Client: A phenylalanine sits on the sheet of my target, a DUF2634 domain-containing protein from the Bacteroidota/Chlorobiota group, with many acidic residues around it. I have a helical, 92-residue minibinder aimed at that face.

Target: MLTTYEIKPDIGLGEIKFGTKMKDFMAGFGKPDEVDEIDEIDDIDEDGEMHTTLLHYWDKGFSVFFVGLSAQILAGIETDHPETNLFGKKIMGMQRNDLEKLMKSKGYSYYETEHDNNDVRLSYDVSMMDFFFRDDKLVYMNFGVLVNDDGRIETV

Starting binder: MEVTEESYEEQARRIAEAAKERGYSDEVAEKLLRRFRRFFLRMLERDSEGASPRRRRRRSQTLRFLGRLLLLFLFFNPGGDDRRERRRRYRR

Consultant: That is target F65, which the binder's third helix covers with residues including its own F65. The structures here are models, so every effect on binding is a prediction. Each variant is compared with the reference, the best design so far, and all mutations are in the binder.

Client: In helix 3, R54 pairs with target D80 and hydrogen-bonds to the W58 backbone. Y90, in helix 4, has no steady contact. Would you expect R54Y/Y90R to destabilise the complex?

Consultant: No, it is likely stabilised, and this becomes the reference. Y54 rests against target D80 and hydrogen-bonds to it, while R90 stays off the interface. That suggests a polar ring can profitably replace this salt bridge, though neither mutation is tested alone.

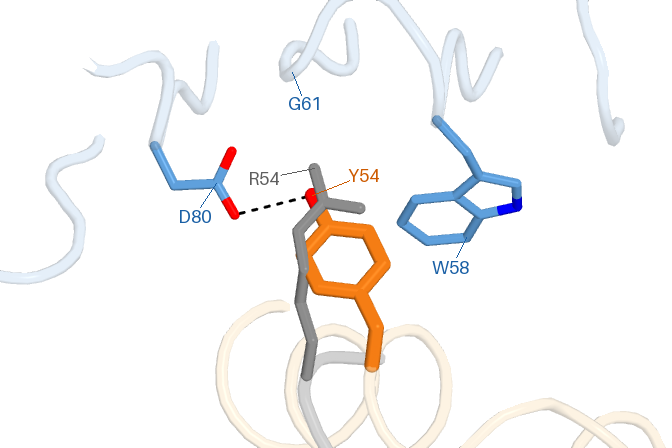
R54Y near target W58 and D80, with the old side chain gray, the new one orange and target residues blue. The close-ups each come from a single predicted structure, whose polar contacts are dashed; the discussion ignores those that don't recur across predictions.

Client: M1 touches target D116, R14 in helix 1 pairs with E114, and R35 in helix 2 binds M50. How would you describe the impact of M1N/R14Y/R35Y?

Consultant: Negligible, most likely, so the reference stays. N1 hydrogen-bonds to target D116, and Y35 to I38, M50 and T52, but Y14 only grazes E112. The new bonds may just offset the lost salt bridge.

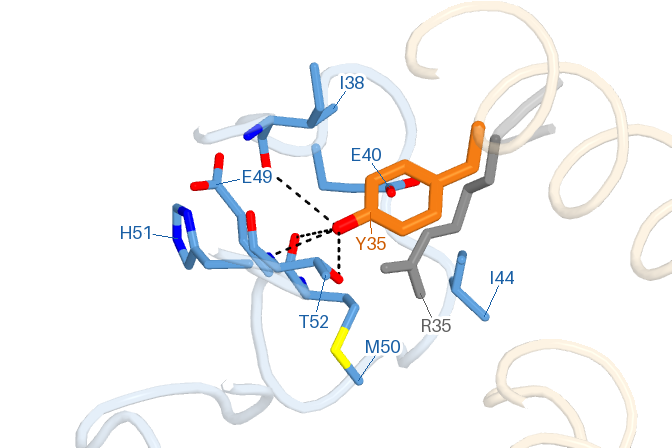
R35Y with target I38, E40, M50 and T52.

Client: M43 in helix 2 lies against target D36, and R59 in helix 3 pairs with E34. Label M43V/R59I as gain, loss or neutral.

Consultant: A large predicted loss, with no dependable binding pose. Both replacements are branched and nonpolar, which probably suits this acidic strand poorly.

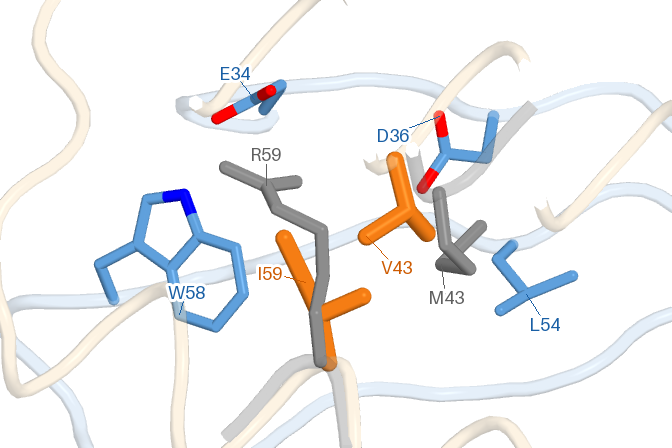
M43V and R59I near target E34 and D36.

Client: In helix 2, R38 skims target I38 and E40, and F39 contacts I38 and T52. Binder F65 sits on target F65, G76, E78, N142 and F143. True or false: R38F/F39H/F65V would cost binding.

Consultant: True, heavily so in the prediction, and the binder cannot be placed reliably. Valine probably cannot cover the sheet as phenylalanine does, but the other mutations may contribute.

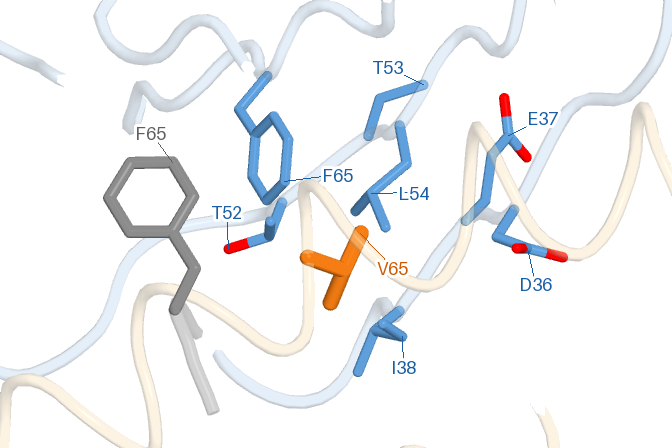
F65V overlaid on the reference pose, with target I38, T52, L54 and F65.

Client: R42 touches target D36 and the E37 backbone, R46 pairs with E34 and D36, and R57 lies against R134. What consequence does R42K/R46E/R57V have?

Consultant: Predicted binding becomes much weaker, and the pose shifts. K42 pairs with target D36 and V57 contacts F132 and R134, but E46 puts a negative charge beside E34 and D36. That repulsion is the likeliest cause.

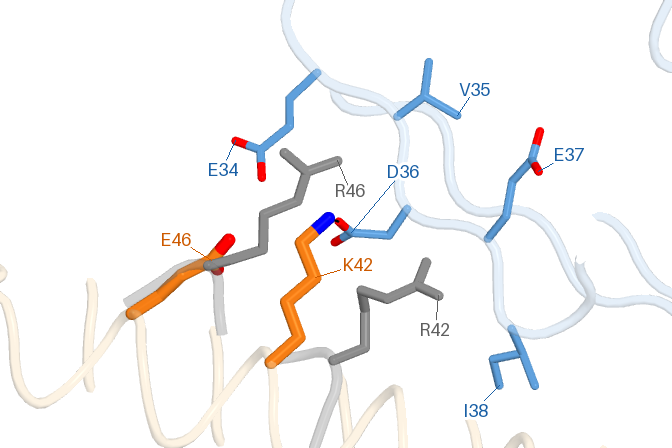
R42K and R46E along target E34 to I38.

Client: Starting again from M1 on target D116 and R59 paired with E34, would you expect M1L/R59I to destabilise the complex?

Consultant: Yes, probably severely, as no credible pose emerges. Two variants with R59I now fare alike despite different accompanying mutations, which points toward the lost salt bridge.

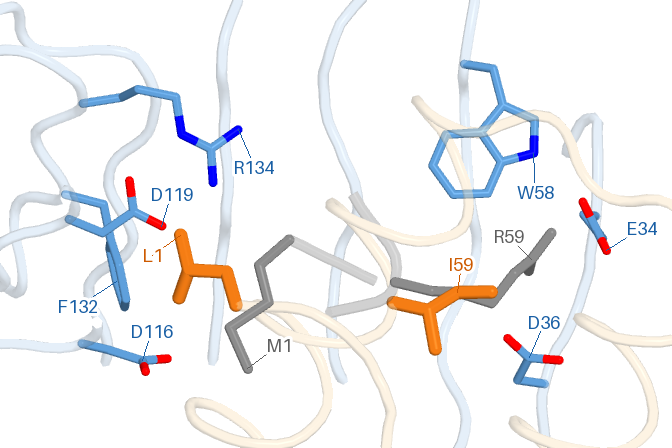
M1L and R59I with target D116 and E34.

Client: K31 and R91 have no steady contacts, while F39 rests on target I38 and T52. How would you describe the impact of K31R/F39S/R91Q?

Consultant: Strongly negative, most likely. R31 brushes target E49, Q91 stays clear, and S39 scarcely reaches I38. Losing the ring's nonpolar packing seems the best explanation.

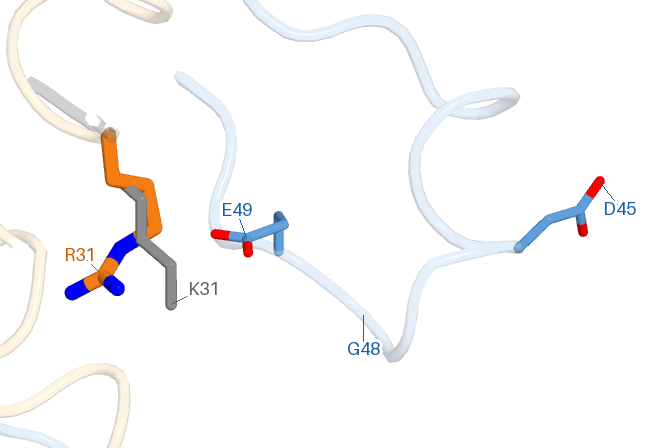
K31R near target D45, G48 and E49.

Client: L66 contacts target L54 and F65, and F73, just past helix 3, contacts M50 and V147. Is L66M/F73Y a gain, a loss or neutral?

Consultant: Neutral by prediction, so it is not kept. M66 touches target T52 and F65. Y73 keeps its partners, adds V67 and L146, and hydrogen-bonds to the V147 backbone. Both remain bulky and largely nonpolar, which may be all these spots need.

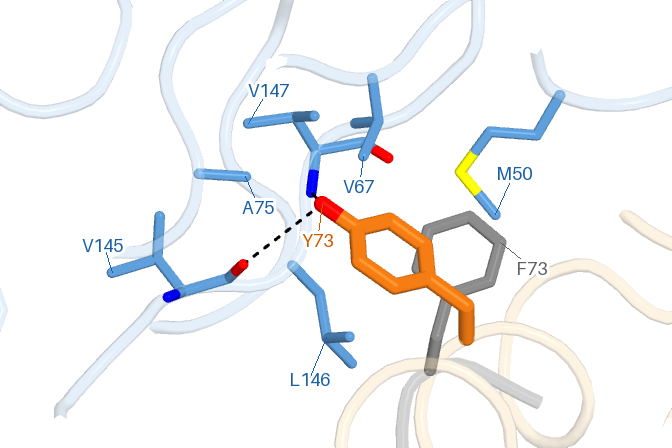
F73Y among target M50, V67, L146 and V147.

Client: K31 has no steady partner, M43 touches target D36, and R64 in helix 3 pairs with D116. True or false: K31R/M43Y/R64K would cost binding.

Consultant: True, with a large predicted loss. Yet Y43 hydrogen-bonds to target D36 and H56, K64 keeps the salt bridge and adds F132, and R31 grazes E40. The contacts don't explain this result.

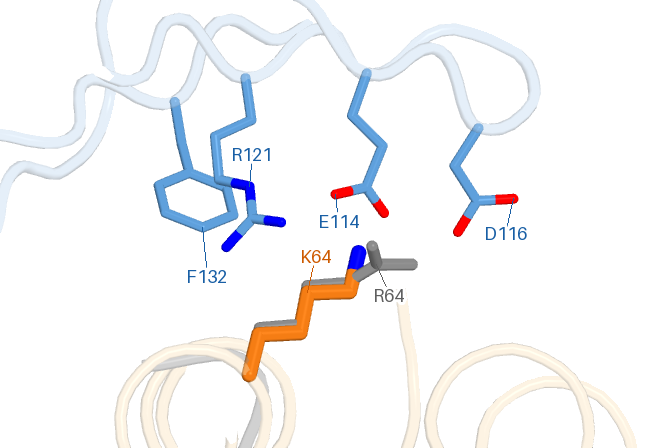
R64K with target D116 and F132.

Client: F39 lies on target I38 and T52, and R42 on D36 and E37. R58 pairs with E78 and D80, hydrogen-bonds to S63 and touches W58 and Y140. What does F39A/R42E/R58Q do to binding?

Consultant: It is predicted to become far weaker, with no trustworthy pose. The variant removes a ring, places an acid by target D36 and neutralises a well-connected arginine. Any of these could be responsible.

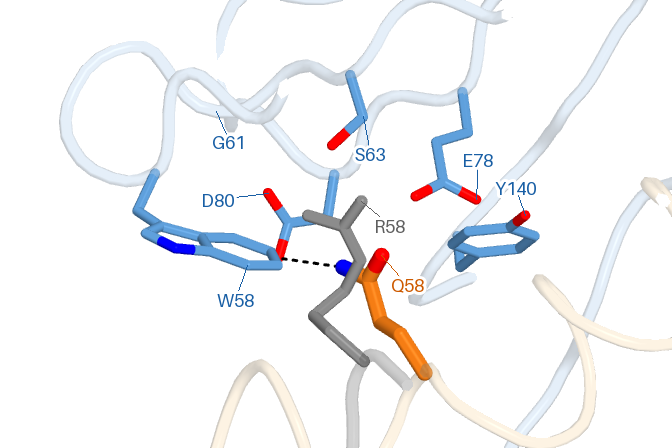
R58Q with target W58, S63, E78, D80 and Y140.

Client: Y54 hydrogen-bonds to target D80, and R59 pairs with E34. Would you expect Y54V/R59K to destabilise the complex?

Consultant: Yes, probably greatly, and again the pose is unresolved. Valine cannot make the tyrosine's hydrogen bond, and lysine keeps the charge but lacks arginine's reach and forked tip. Either change may matter.

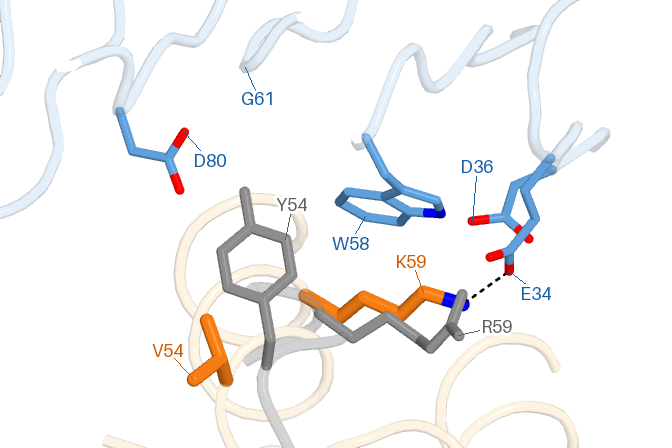
Y54V and R59K near target D80, W58 and E34.

Client: Along helix 3, Q61 touches target F132 and Y140, R64 pairs with D116, and L66 contacts L54 and F65. How would you describe the impact of Q61Y/R64Y/L66F?

Consultant: Positive, most likely, and it becomes the reference. Y61 lies on target F132, V139 and Y140. Y64 contacts R121, D130 and F132 and hydrogen-bonds to R121 and S123, while F66 meets T52 and F65. Broad rings plausibly suit this partly aromatic sheet, though the credit cannot be divided.

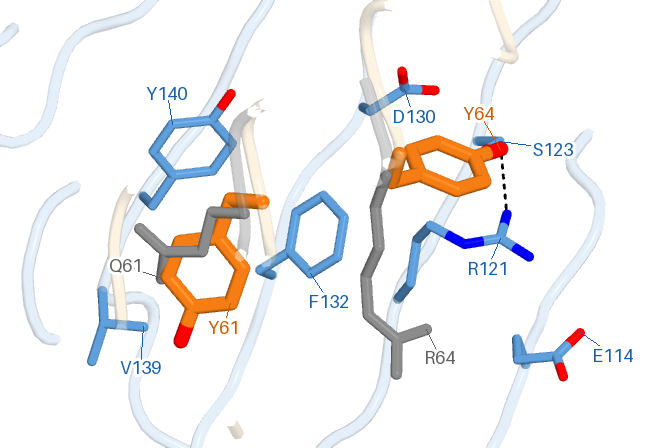
Q61Y and R64Y with target R121, S123, F132 and Y140.

Client: T62 touches target F65 and hydrogen-bonds to E78, while loop residue G80 has no steady contact. Label T62R/G80H as gain, loss or neutral.

Consultant: A large predicted loss. R62 pairs with target E78 and touches L54 and F65, and H80 reaches L69. However, binder F66 loses target F65, and Y64 loses its bond to S123. Arginine may be too bulky here, although replacing the flexible glycine could also hurt.

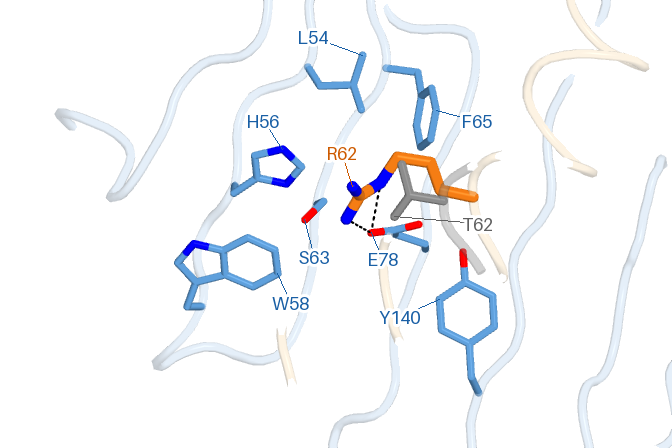
T62R with target L54, F65 and E78.

Client: M1 touches only target D116, and T62 again contacts F65 and E78. True or false: M1F/T62S would cost binding.

Consultant: False; predicted binding improves, giving a new reference. F1 settles among target E114, D116, D119, V120, R121 and F132, with backbone hydrogen bonds to D116 and D119. S62 keeps the bond to E78, and binder F39 now reaches target F65. The ring may anchor the terminus while serine leaves room at the centre.

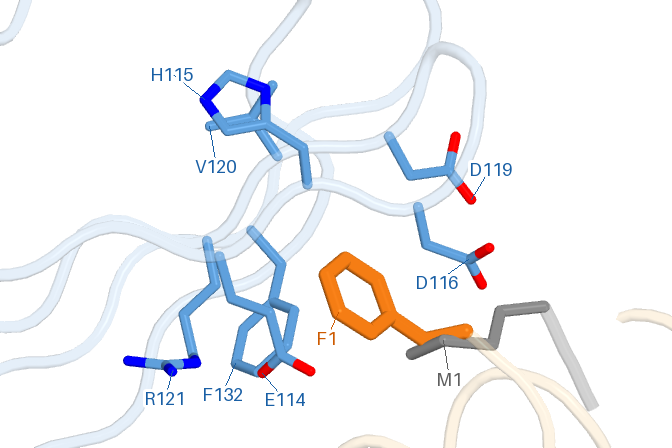
M1F among target E114, D116, D119, R121 and F132.

Client: K31 now pairs with target E46, F39 contacts I38, L54 and F65, and R84 has no steady contact. What consequence does K31R/F39L/R84A have?

Consultant: Predicted binding weakens, so the reference stands. R31 keeps the salt bridge and A84 stays clear, but L39 reaches only target I38. Leucine probably cannot span the patch, consistent with the earlier substitutions at F39.

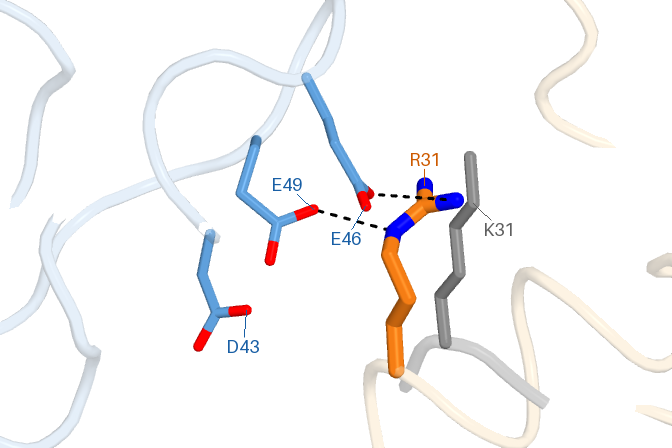
K31R with target D43, E46 and E49.

Client: Y54 contacts target W58 and D80, R55 pairs with E34 and touches W58, and L72 meets M128. Would you expect Y54D/R55Q/L72A to destabilise the complex?

Consultant: Yes, that is likely. D54 has no steady contact and Q55 only skims target W58, though A72 still touches M128. Losing a ring and a positive charge on this acidic flank plausibly explains it.

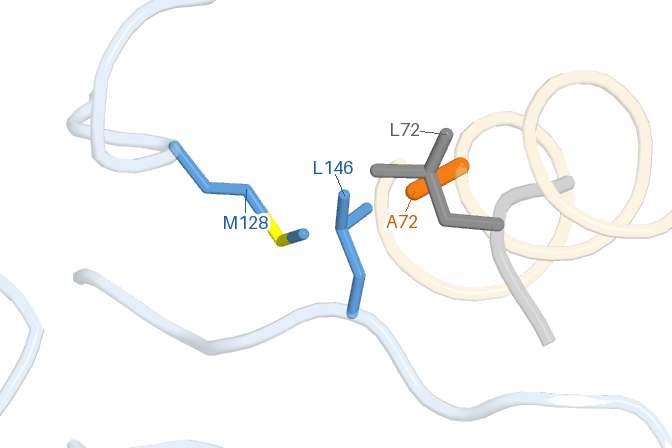
L72A near target M128 and L146.

Client: E10 in helix 1 has no steady contact, and L69 rests on target F65. How would you describe the impact of E10R/L69M?

Consultant: Negligible, most likely, and it is not carried forward. R10 pairs with target E114 and M69 keeps F65, but binder Y64 loses R121 and F1 loses its backbone bond to D119. The changes may cancel.

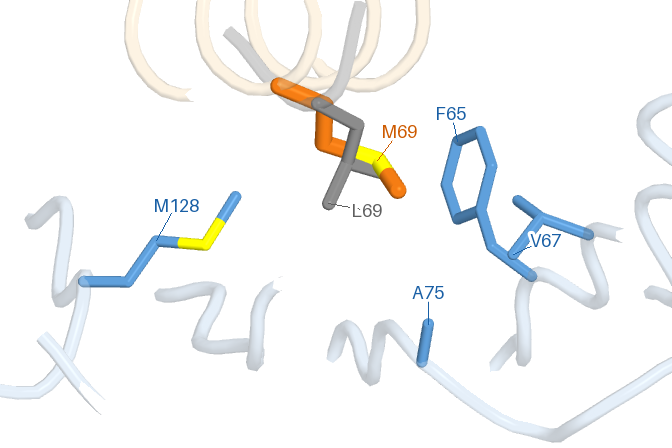
L69M with target F65, V67, A75 and M128.

Client: F1 occupies the patch around target D116 and F132, R34 pairs with E40, and R55 contacts E34 and W58. Is F1H/R34V/R55N a gain, a loss or neutral?

Consultant: A predicted loss. H1 and V34 make no steady contacts, and N55 touches target W58 without the salt bridge. The terminal anchor and two charge pairs disappear together, and each may contribute.

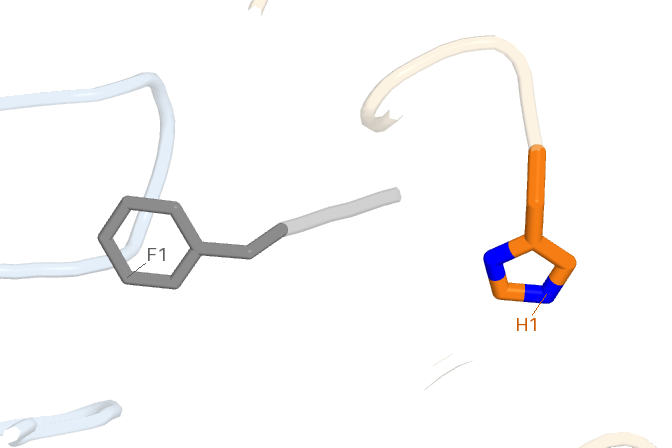
F1H, with the reference binder overlaid on the new pose and no target residue near enough to draw.

Client: Which design is best overall?

Consultant: The one carrying M1F/R54Y/Q61Y/T62S/R64Y/L66F/Y90R. It is predicted to bind far better than the start, with a confidently modelled interface.

Final binder: FEVTEESYEEQARRIAEAAKERGYSDEVAEKLLRRFRRFFLRMLERDSEGASPYRRRRRSYSLYFFGRLLLLFLFFNPGGDDRRERRRRRRR

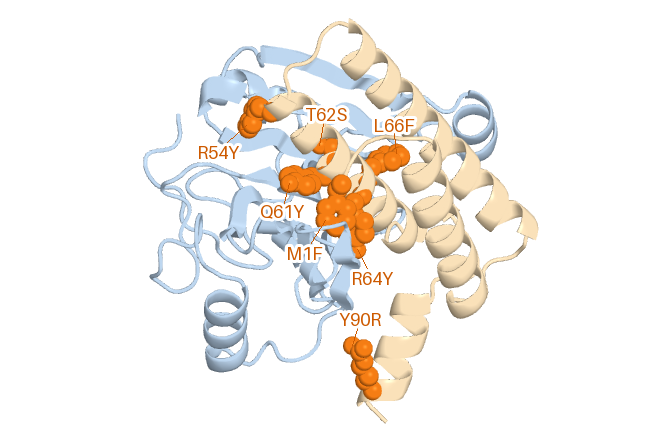
The final complex, with the target pale blue, the binder pale orange and side chains that differ from the start as orange spheres.

Client: So what does this target want from a binder?

Consultant: The predictions favor aromatic cover over the sheet, with positive charge along its acidic edges. Binder F39, F65 and F66 surround target F65, and Y61, Y64 and F1 gather around target F132. Position 62 seems to need a small side chain that hydrogen-bonds to target E78, while positions 66, 69 and 73 appear to tolerate similar bulky residues.

At the edges, the models favor keeping binder R42, R46, R55 and R59 facing target E34 and D36, with R58 and Y54 by target W58 and D80. They argue against acids opposite those acids, smaller residues at binder F39 or F65, a long one at 62, and replacing R59 even with lysine. Because mutations always come in groups here, each positional preference is an inference.